Engineer: The target is a Streptomyces type II toxin-antitoxin system RelE/ParE family toxin.

Target sequence: MTMRIAYTPAADAELRGLTPERRKEFDRDMAVLARAPYGCGSSPVRGERDRRDATVANIAFITYLVSEAVLTVTVVKAVRLP

Starting minibinder: HVKKGEKVIDILIEVEKNGIELYLVVENKDGNLRAIMDAKVEGKPKSYKLEVKGKRLKVTVKAKNGKTITAEAEVPKPEKTKRDLERVLKAQ

Predicted complex (target, then binder):
């Protein structure tokens, strides 16, 4: 089961700073995350199962919300890594 | 702002240290998603009300500072969206 991905305007703005090549790599690894949103590279925030932190492709740290009801991952924060 | 041809599929809440944010997740006709910040208030949640009528879900959250934010939309699975919101709000 693969979840669909949504981005908030704030997350989009941060990710627009990526080169096309790095964005492609980021998107590839986001697709992997969407297949296993609770996987071992993901951590719950403040004990909330569906609010998660992860580092994606060593490119950006993200915070995202999982909705099993509508099968989505929504990235609410992104911070590019140096 | 929801654009022509987009439909709302979910309402999300983000509770941070000093803020409450309500988002709408929208789908365009190609099936692509984006999130829209629908409402934001400073403070922590004090109380809430979740109302479902048909497909329409209305979320009202009152912050401890007395301010109120509201989001309302038709969503495909309103009882499940309500349950997700309730879980986050009860954890506060």
């Amino acid at each position: 089961m693969t979840m669909r991905i949504a981005y908030t305007p704030a997350a989009d703005a941060e990710l627009r700073g990526l080169t096309p090549e790095r964005r492609k790599e980021f998107d590839r690894d986001m697709a992997v995350l969407a297949r296993a949103p609770y996987g071992c590279g993901s951590s719950p925030v403040r004990g909330e199962r569906d609010r998660r932190d992860a580092t994606v492709a060593n490119i950006a740290f993200i915070t995202y919300l999982v909705s099993e009801a509508v099968l989505t991952v929504t990235v609410v924060k992104a911070v590019r890594l140096p | 702002h929801v654009k022509k041809g987009e439909k709302v599929i979910d309402i999300l809440i983000e509770v941070e240290k000093n803020g409450i944010e309500l988002y709408l997740v929208v789908e365009n006709k190609d099936g692509n998603l984006r999130a829209i910040m629908d409402a934001k208030v400073e403070g922590k949640p004090k109380s809430y009300k979740l109302e479902v009528k048909g497909k329409r879900l209305k979320v009202t959250v009152k912050a401890k500072n007395g301010k109120t934010i509201t989001a309302e939309a038709e969503v495909p699975k309103p009882e499940k969206t309500k349950r997700d919101l309730e879980r986050v709000l009860k954890a506060q």

Every structure and binding outcome here is computed rather than measured.

The first mutant pairs D10N with A91K. Binder D10 hydrogen-bonds to target S67 and rests against V70, while A91 has no steady contact. How would engagement change?

Analyst: It is predicted to strengthen, making this the running best. N10 keeps both contacts, and K91 lies against target E48. Lysine may suit that acidic neighbor, but the credit cannot be divided between the substitutions.

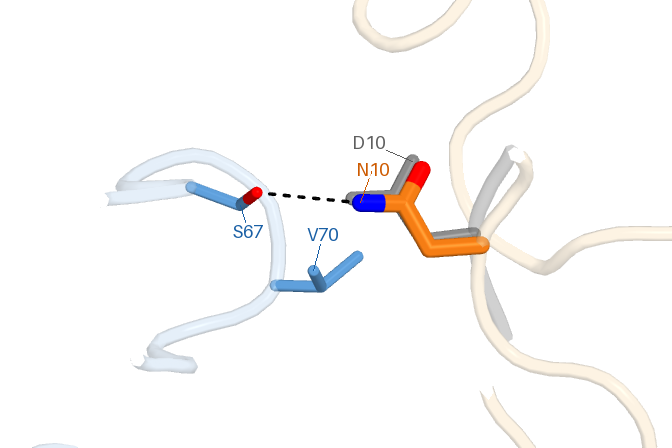
D10N beside target S67 and V70, with the old side chain gray, the new one orange and target residues blue. Dashes in these pictures mark polar contacts in a single prediction; some don't hold up in repeat predictions, and the text doesn't count them.

Engineer: Binder E27 forms a salt bridge with target R4, and K91 touches E48. With E27I and K91P, would binding get stronger?

Analyst: No, predicted binding weakens sharply. I27 only grazes R4, and P91 makes no lasting contact. Losing the charge pair, or placing proline in a helix, could be responsible.

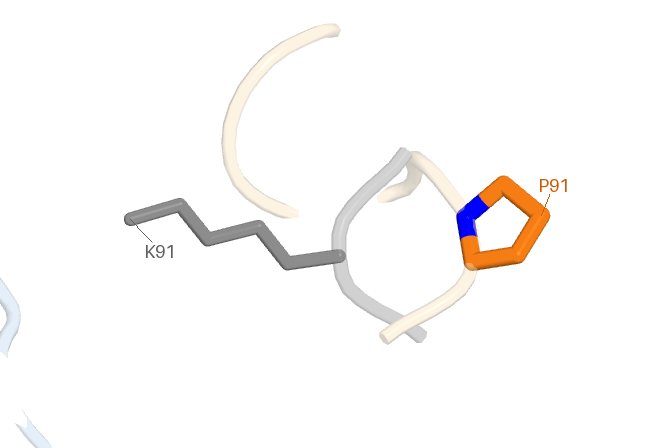
K91P, with the old binder laid onto the new pose and no target residue close enough to draw.

Engineer: Binder E14, in the first strand, pairs with target R51. Would E14L bind better or worse than the running best?

Analyst: Better, by prediction, so it is carried forward. L14 packs against R51, which now hydrogen-bonds to the binder's V15 backbone and forms a salt bridge with E16. Binder Y23 also reaches target V76. Leucine probably suits arginine's nonpolar stem while a neighbor takes over the charge pairing.

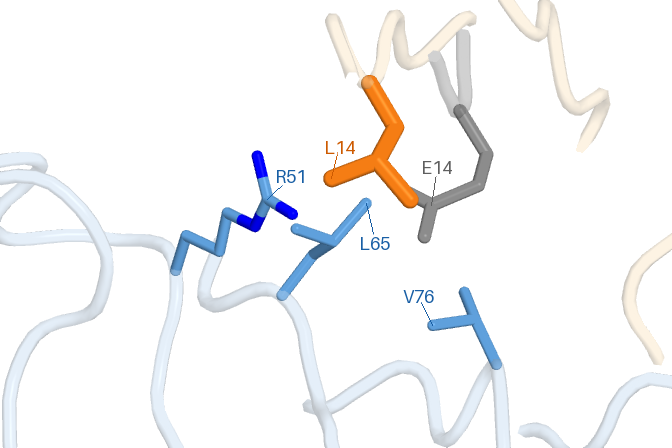
E14L with target R51, L65 and V76.

Engineer: Binder V15 has that backbone bond, while A35 bonds backbone to backbone with target Y7 and touches T8. Would V15A with A35L bind more or less avidly?

Analyst: Much less avidly, in the model. L35 touches target Y7, T8 and T74, but both backbone bonds vanish, as does binder N10's bond to S67. The leucine may push the strands apart, though V15A could contribute.

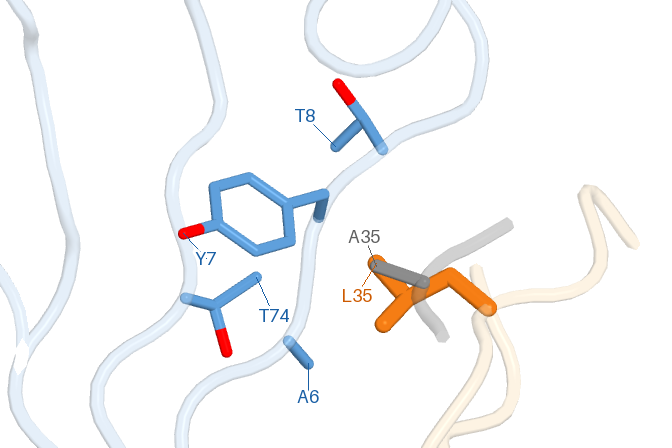
A35L with target A6, Y7, T8 and T74.

Engineer: Binder L33 lies across target R4, I5 and A6, and E27 pairs with R4. What would E27W with L33M do to engagement?

Analyst: Predicted engagement drops steeply. W27 hardly reaches R4, M33 trades I5 for T72, and binder G31 loses its backbone bond to R4. The loosened hold on that arginine is a plausible cause.

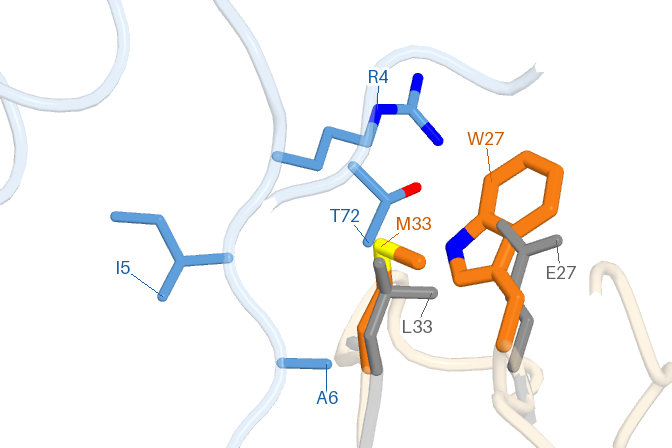
L33M and E27W with target R4, I5, A6 and T72.

Engineer: Binder Y23 rests on target T8 and V76, and A35 bonds to Y7. Would Y23R with A35V strengthen binding?

Analyst: No, it is expected to weaken greatly. No reliable pose emerges, so contacts cannot show which substitution is responsible.

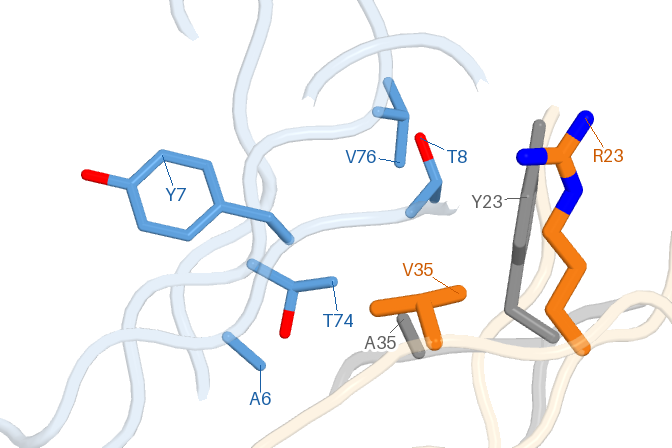
A35V and Y23R laid onto the earlier pose, with target A6, Y7, T8, T74 and V76.

Engineer: Would Y23H alone, replacing the ring against target T8 and V76, bind better or worse?

Analyst: The prediction is worse. H23 just brushes T8 and misses V76, and binder K77 leaves target V70. The smaller, more polar ring probably covers this patch less well.

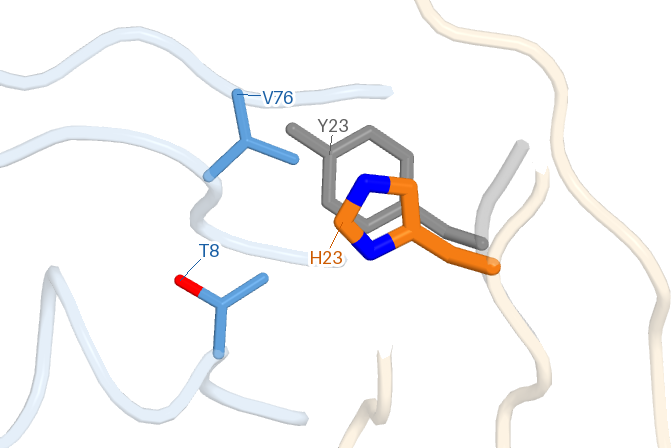
Y23H with target T8 and V76.

Engineer: Binder E16 has the salt bridge to target R51. Would E16R bind more or less avidly?

Analyst: About equally, as modelled, so E16 stays. R16 puts a positive charge near R51 at no evident cost, suggesting that this bridge contributes little.

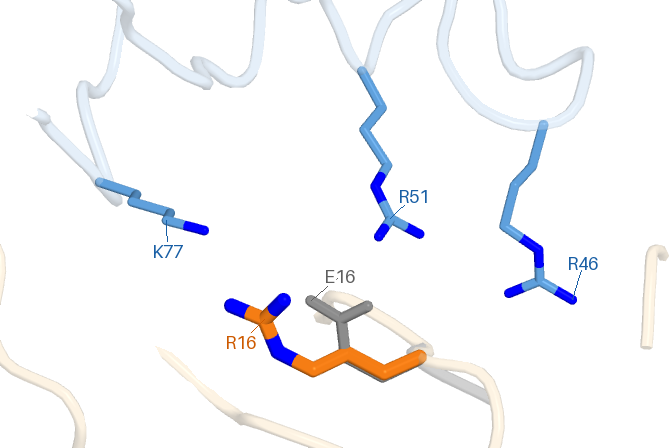
E16R with the target's R46, R51 and K77.

Engineer: How would E27D, shortening the binder's acidic partner for target R4, affect engagement?

Analyst: It weakens predicted engagement. D27 keeps the salt bridge and binder E16 gains one with target R46, but Y23 loses target V76. Charge alone seems insufficient; glutamate's extra reach may let the binder sit better.

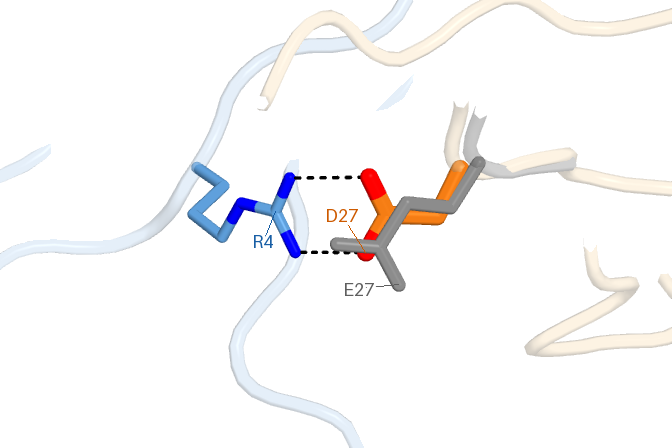
E27D with target R4.

Engineer: Binder I9 skims target V70 and T72, and L14 packs against R51. With I9N and L14W, would binding get stronger?

Analyst: No, the computed result is far weaker, without a trustworthy pose. Tryptophan might crowd the interface, or asparagine might unsettle the binder's strand, but neither is isolated.

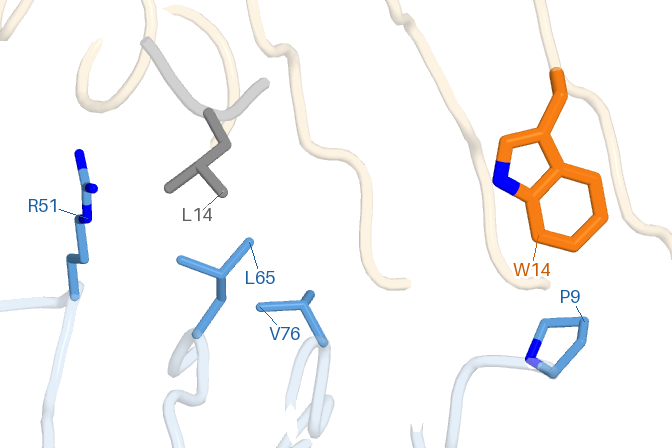
L14W laid onto the earlier pose, with target P9, R51, L65 and V76.

Engineer: Would A35L by itself, where the binder's backbone pairs with target Y7, be better or worse?

Analyst: Far worse, the prediction says, even with V15 intact. L35 touches target T8 and T74, but the Y7 bond goes, along with binder N10's bond to S67 and the hold of L14 and V15 on R51. Extra bulk here appears to displace the binder's first strand too.

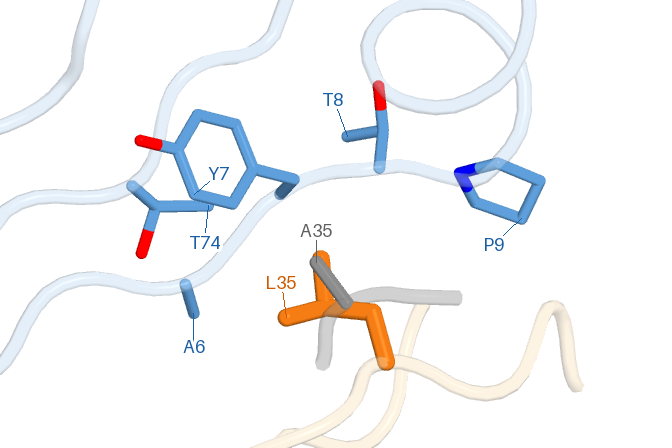
A35L with target A6, Y7, T8, P9 and T74.

Engineer: Binder K77 leans on target V70, and E27 pairs with R4. Would E27M with K77N bind more or less avidly?

Analyst: Less avidly, by prediction. M27 scarcely meets R4, and N77 has no steady partner. Either loss could matter, although the decline fits the other replacements of E27.

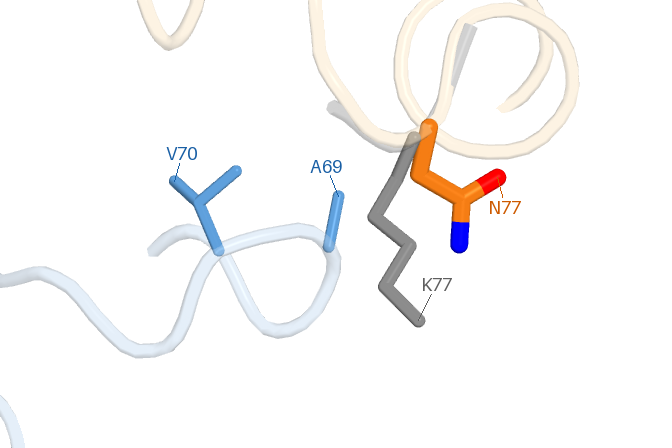
K77N with target A69 and V70.

Engineer: Binder K17, in a loop, only brushes target R46. How would K17E change engagement?

Analyst: Predicted engagement is essentially unchanged, so K17 stays. E17 finds no steady contact, so this position probably lies too far out to exploit the opposite charge.

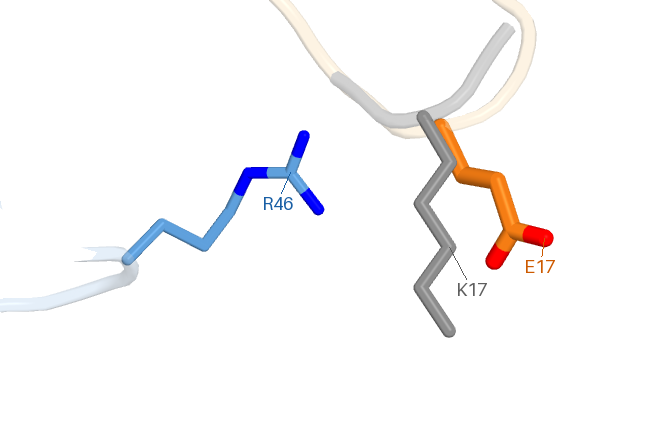
K17E with target R46.

Engineer: Binder L33 covers target R4, I5 and A6, while P76 grazes V70. Would L33W with P76F make binding stronger?

Analyst: No, modelled binding is much weaker. W33 touches R4 and T72 but loses I5 and A6, and binder E27's salt bridge breaks. F76 still only grazes V70. Tryptophan may be too bulky, though the loop substitution could share the blame.

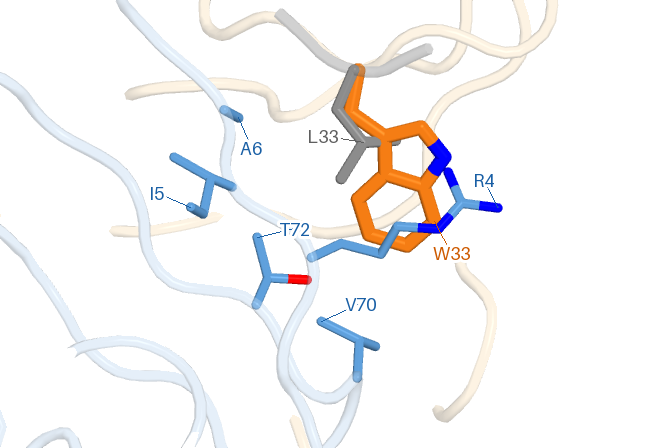
L33W with target R4, I5, A6, V70 and T72.

Engineer: Y23K with L33E puts charges where the binder covers target T8 and V76, and R4 through A6. Better or worse?

Analyst: Far worse in the prediction, with no dependable pose. Both sites lose hydrophobic packing groups, a likely cost, but their effects cannot be separated.

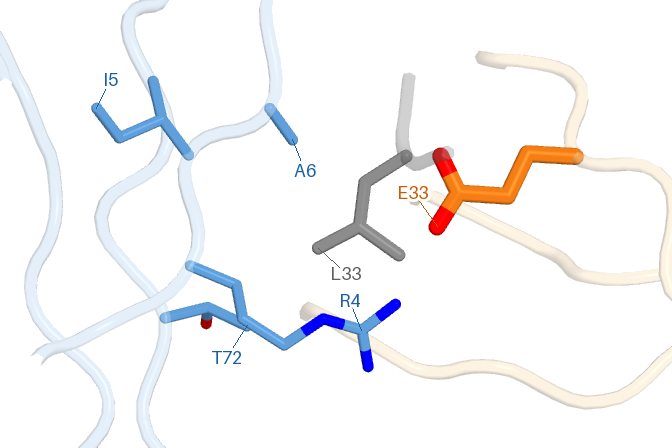
L33E laid onto the earlier pose, with target R4, I5, A6 and T72.

Engineer: Would A35M, at the binder's contact with target Y7 and T8, bind more or less avidly?

Analyst: It is expected to bind less avidly, though the drop is smaller than with leucine. M35 touches target A6, Y7, T8 and T74, yet the hydrogen bonds to Y7, S67 and R51 disappear. Methionine's flexibility may soften the crowding, but added contacts do not compensate.

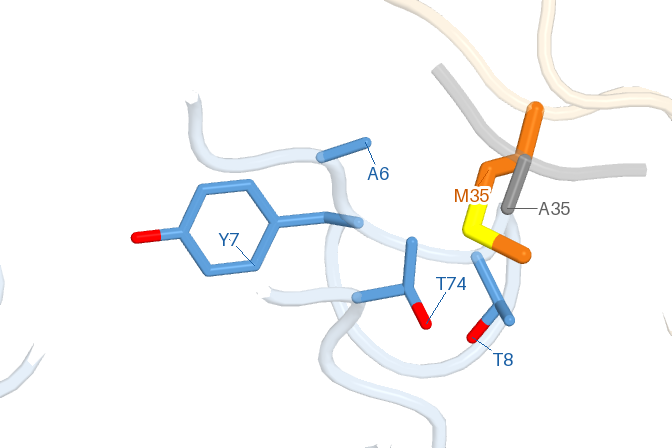
A35M with target A6, Y7, T8 and T74.

Engineer: Binder R87 pairs with target D50 and sits near R49, while A35 bonds to Y7. What would A35H with R87L do to engagement?

Analyst: Predicted engagement falls heavily, and the pose is uncertain. Histidine fits the pattern of excess bulk at 35, but removing the charged partner for D50 may also matter.

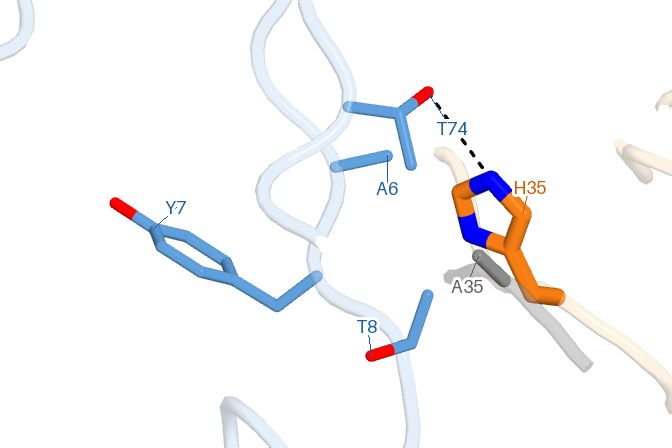
A35H with target A6, Y7, T8 and T74.

Engineer: If the binder carried L33D, replacing the leucine over target R4, I5 and A6, would binding get stronger?

Analyst: No, it is predicted to weaken. D33 forms a salt bridge with R4 and backbone bonds with I5 and Y7, and still touches A6. However, binder G31 loses its bond to R4, and Y23 loses target V76. The new polar contacts apparently cannot repay those losses and leucine's hydrophobic cover.

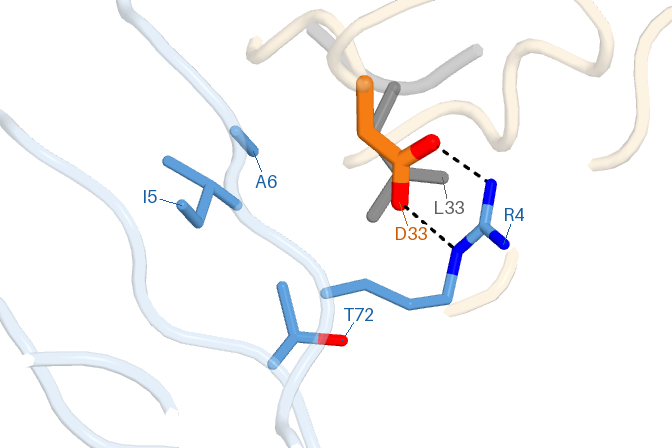
L33D with target R4, I5, A6 and T72.

Engineer: Which design is best overall?

Analyst: The one carrying D10N, E14L and A91K. Its interface is modelled with confidence, and its predicted binding is far better than the starting design's.

Final sequence: HVKKGEKVINILILVEKNGIELYLVVENKDGNLRAIMDAKVEGKPKSYKLEVKGKRLKVTVKAKNGKTITAEAEVPKPEKTKRDLERVLKKQ

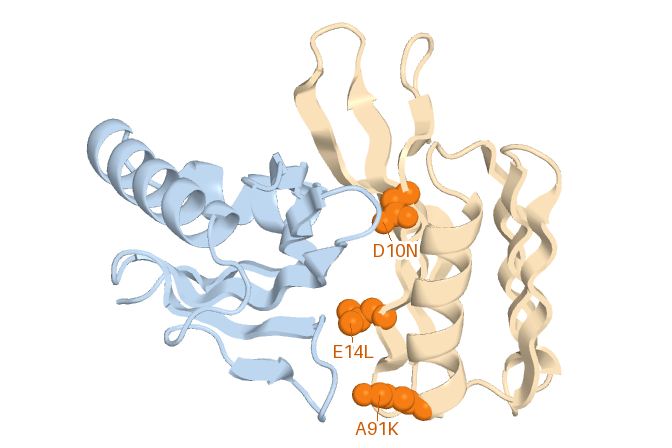
The final complex, with the target pale blue, the binder pale orange and the changed side chains as orange spheres.

Engineer: What does this target want from a binder?

Analyst: The predictions favor a close fit along the target strand from R4 to Y7. On the binder, that means a small alanine at 35 for backbone pairing, leucine at 33, and glutamate at 27 to reach R4, which G31's backbone also holds. Tyrosine at 23 covers target T8 and V76.

They also favor leucine at 14 against target R51, beside the backbone bond from V15. Binder L12 packs against target L65 and T74, and R87 pairs with D50, though neither is tested alone. N10, bonded to target S67, and K91, which meets the G47 backbone in the final model, are supported only as a pair.

Charge reversal at binder 16 or 17 makes little predicted difference. The changes to avoid are bulk at 35, a shorter acid at 27, histidine at 23 and aspartate at 33, even when they add contacts.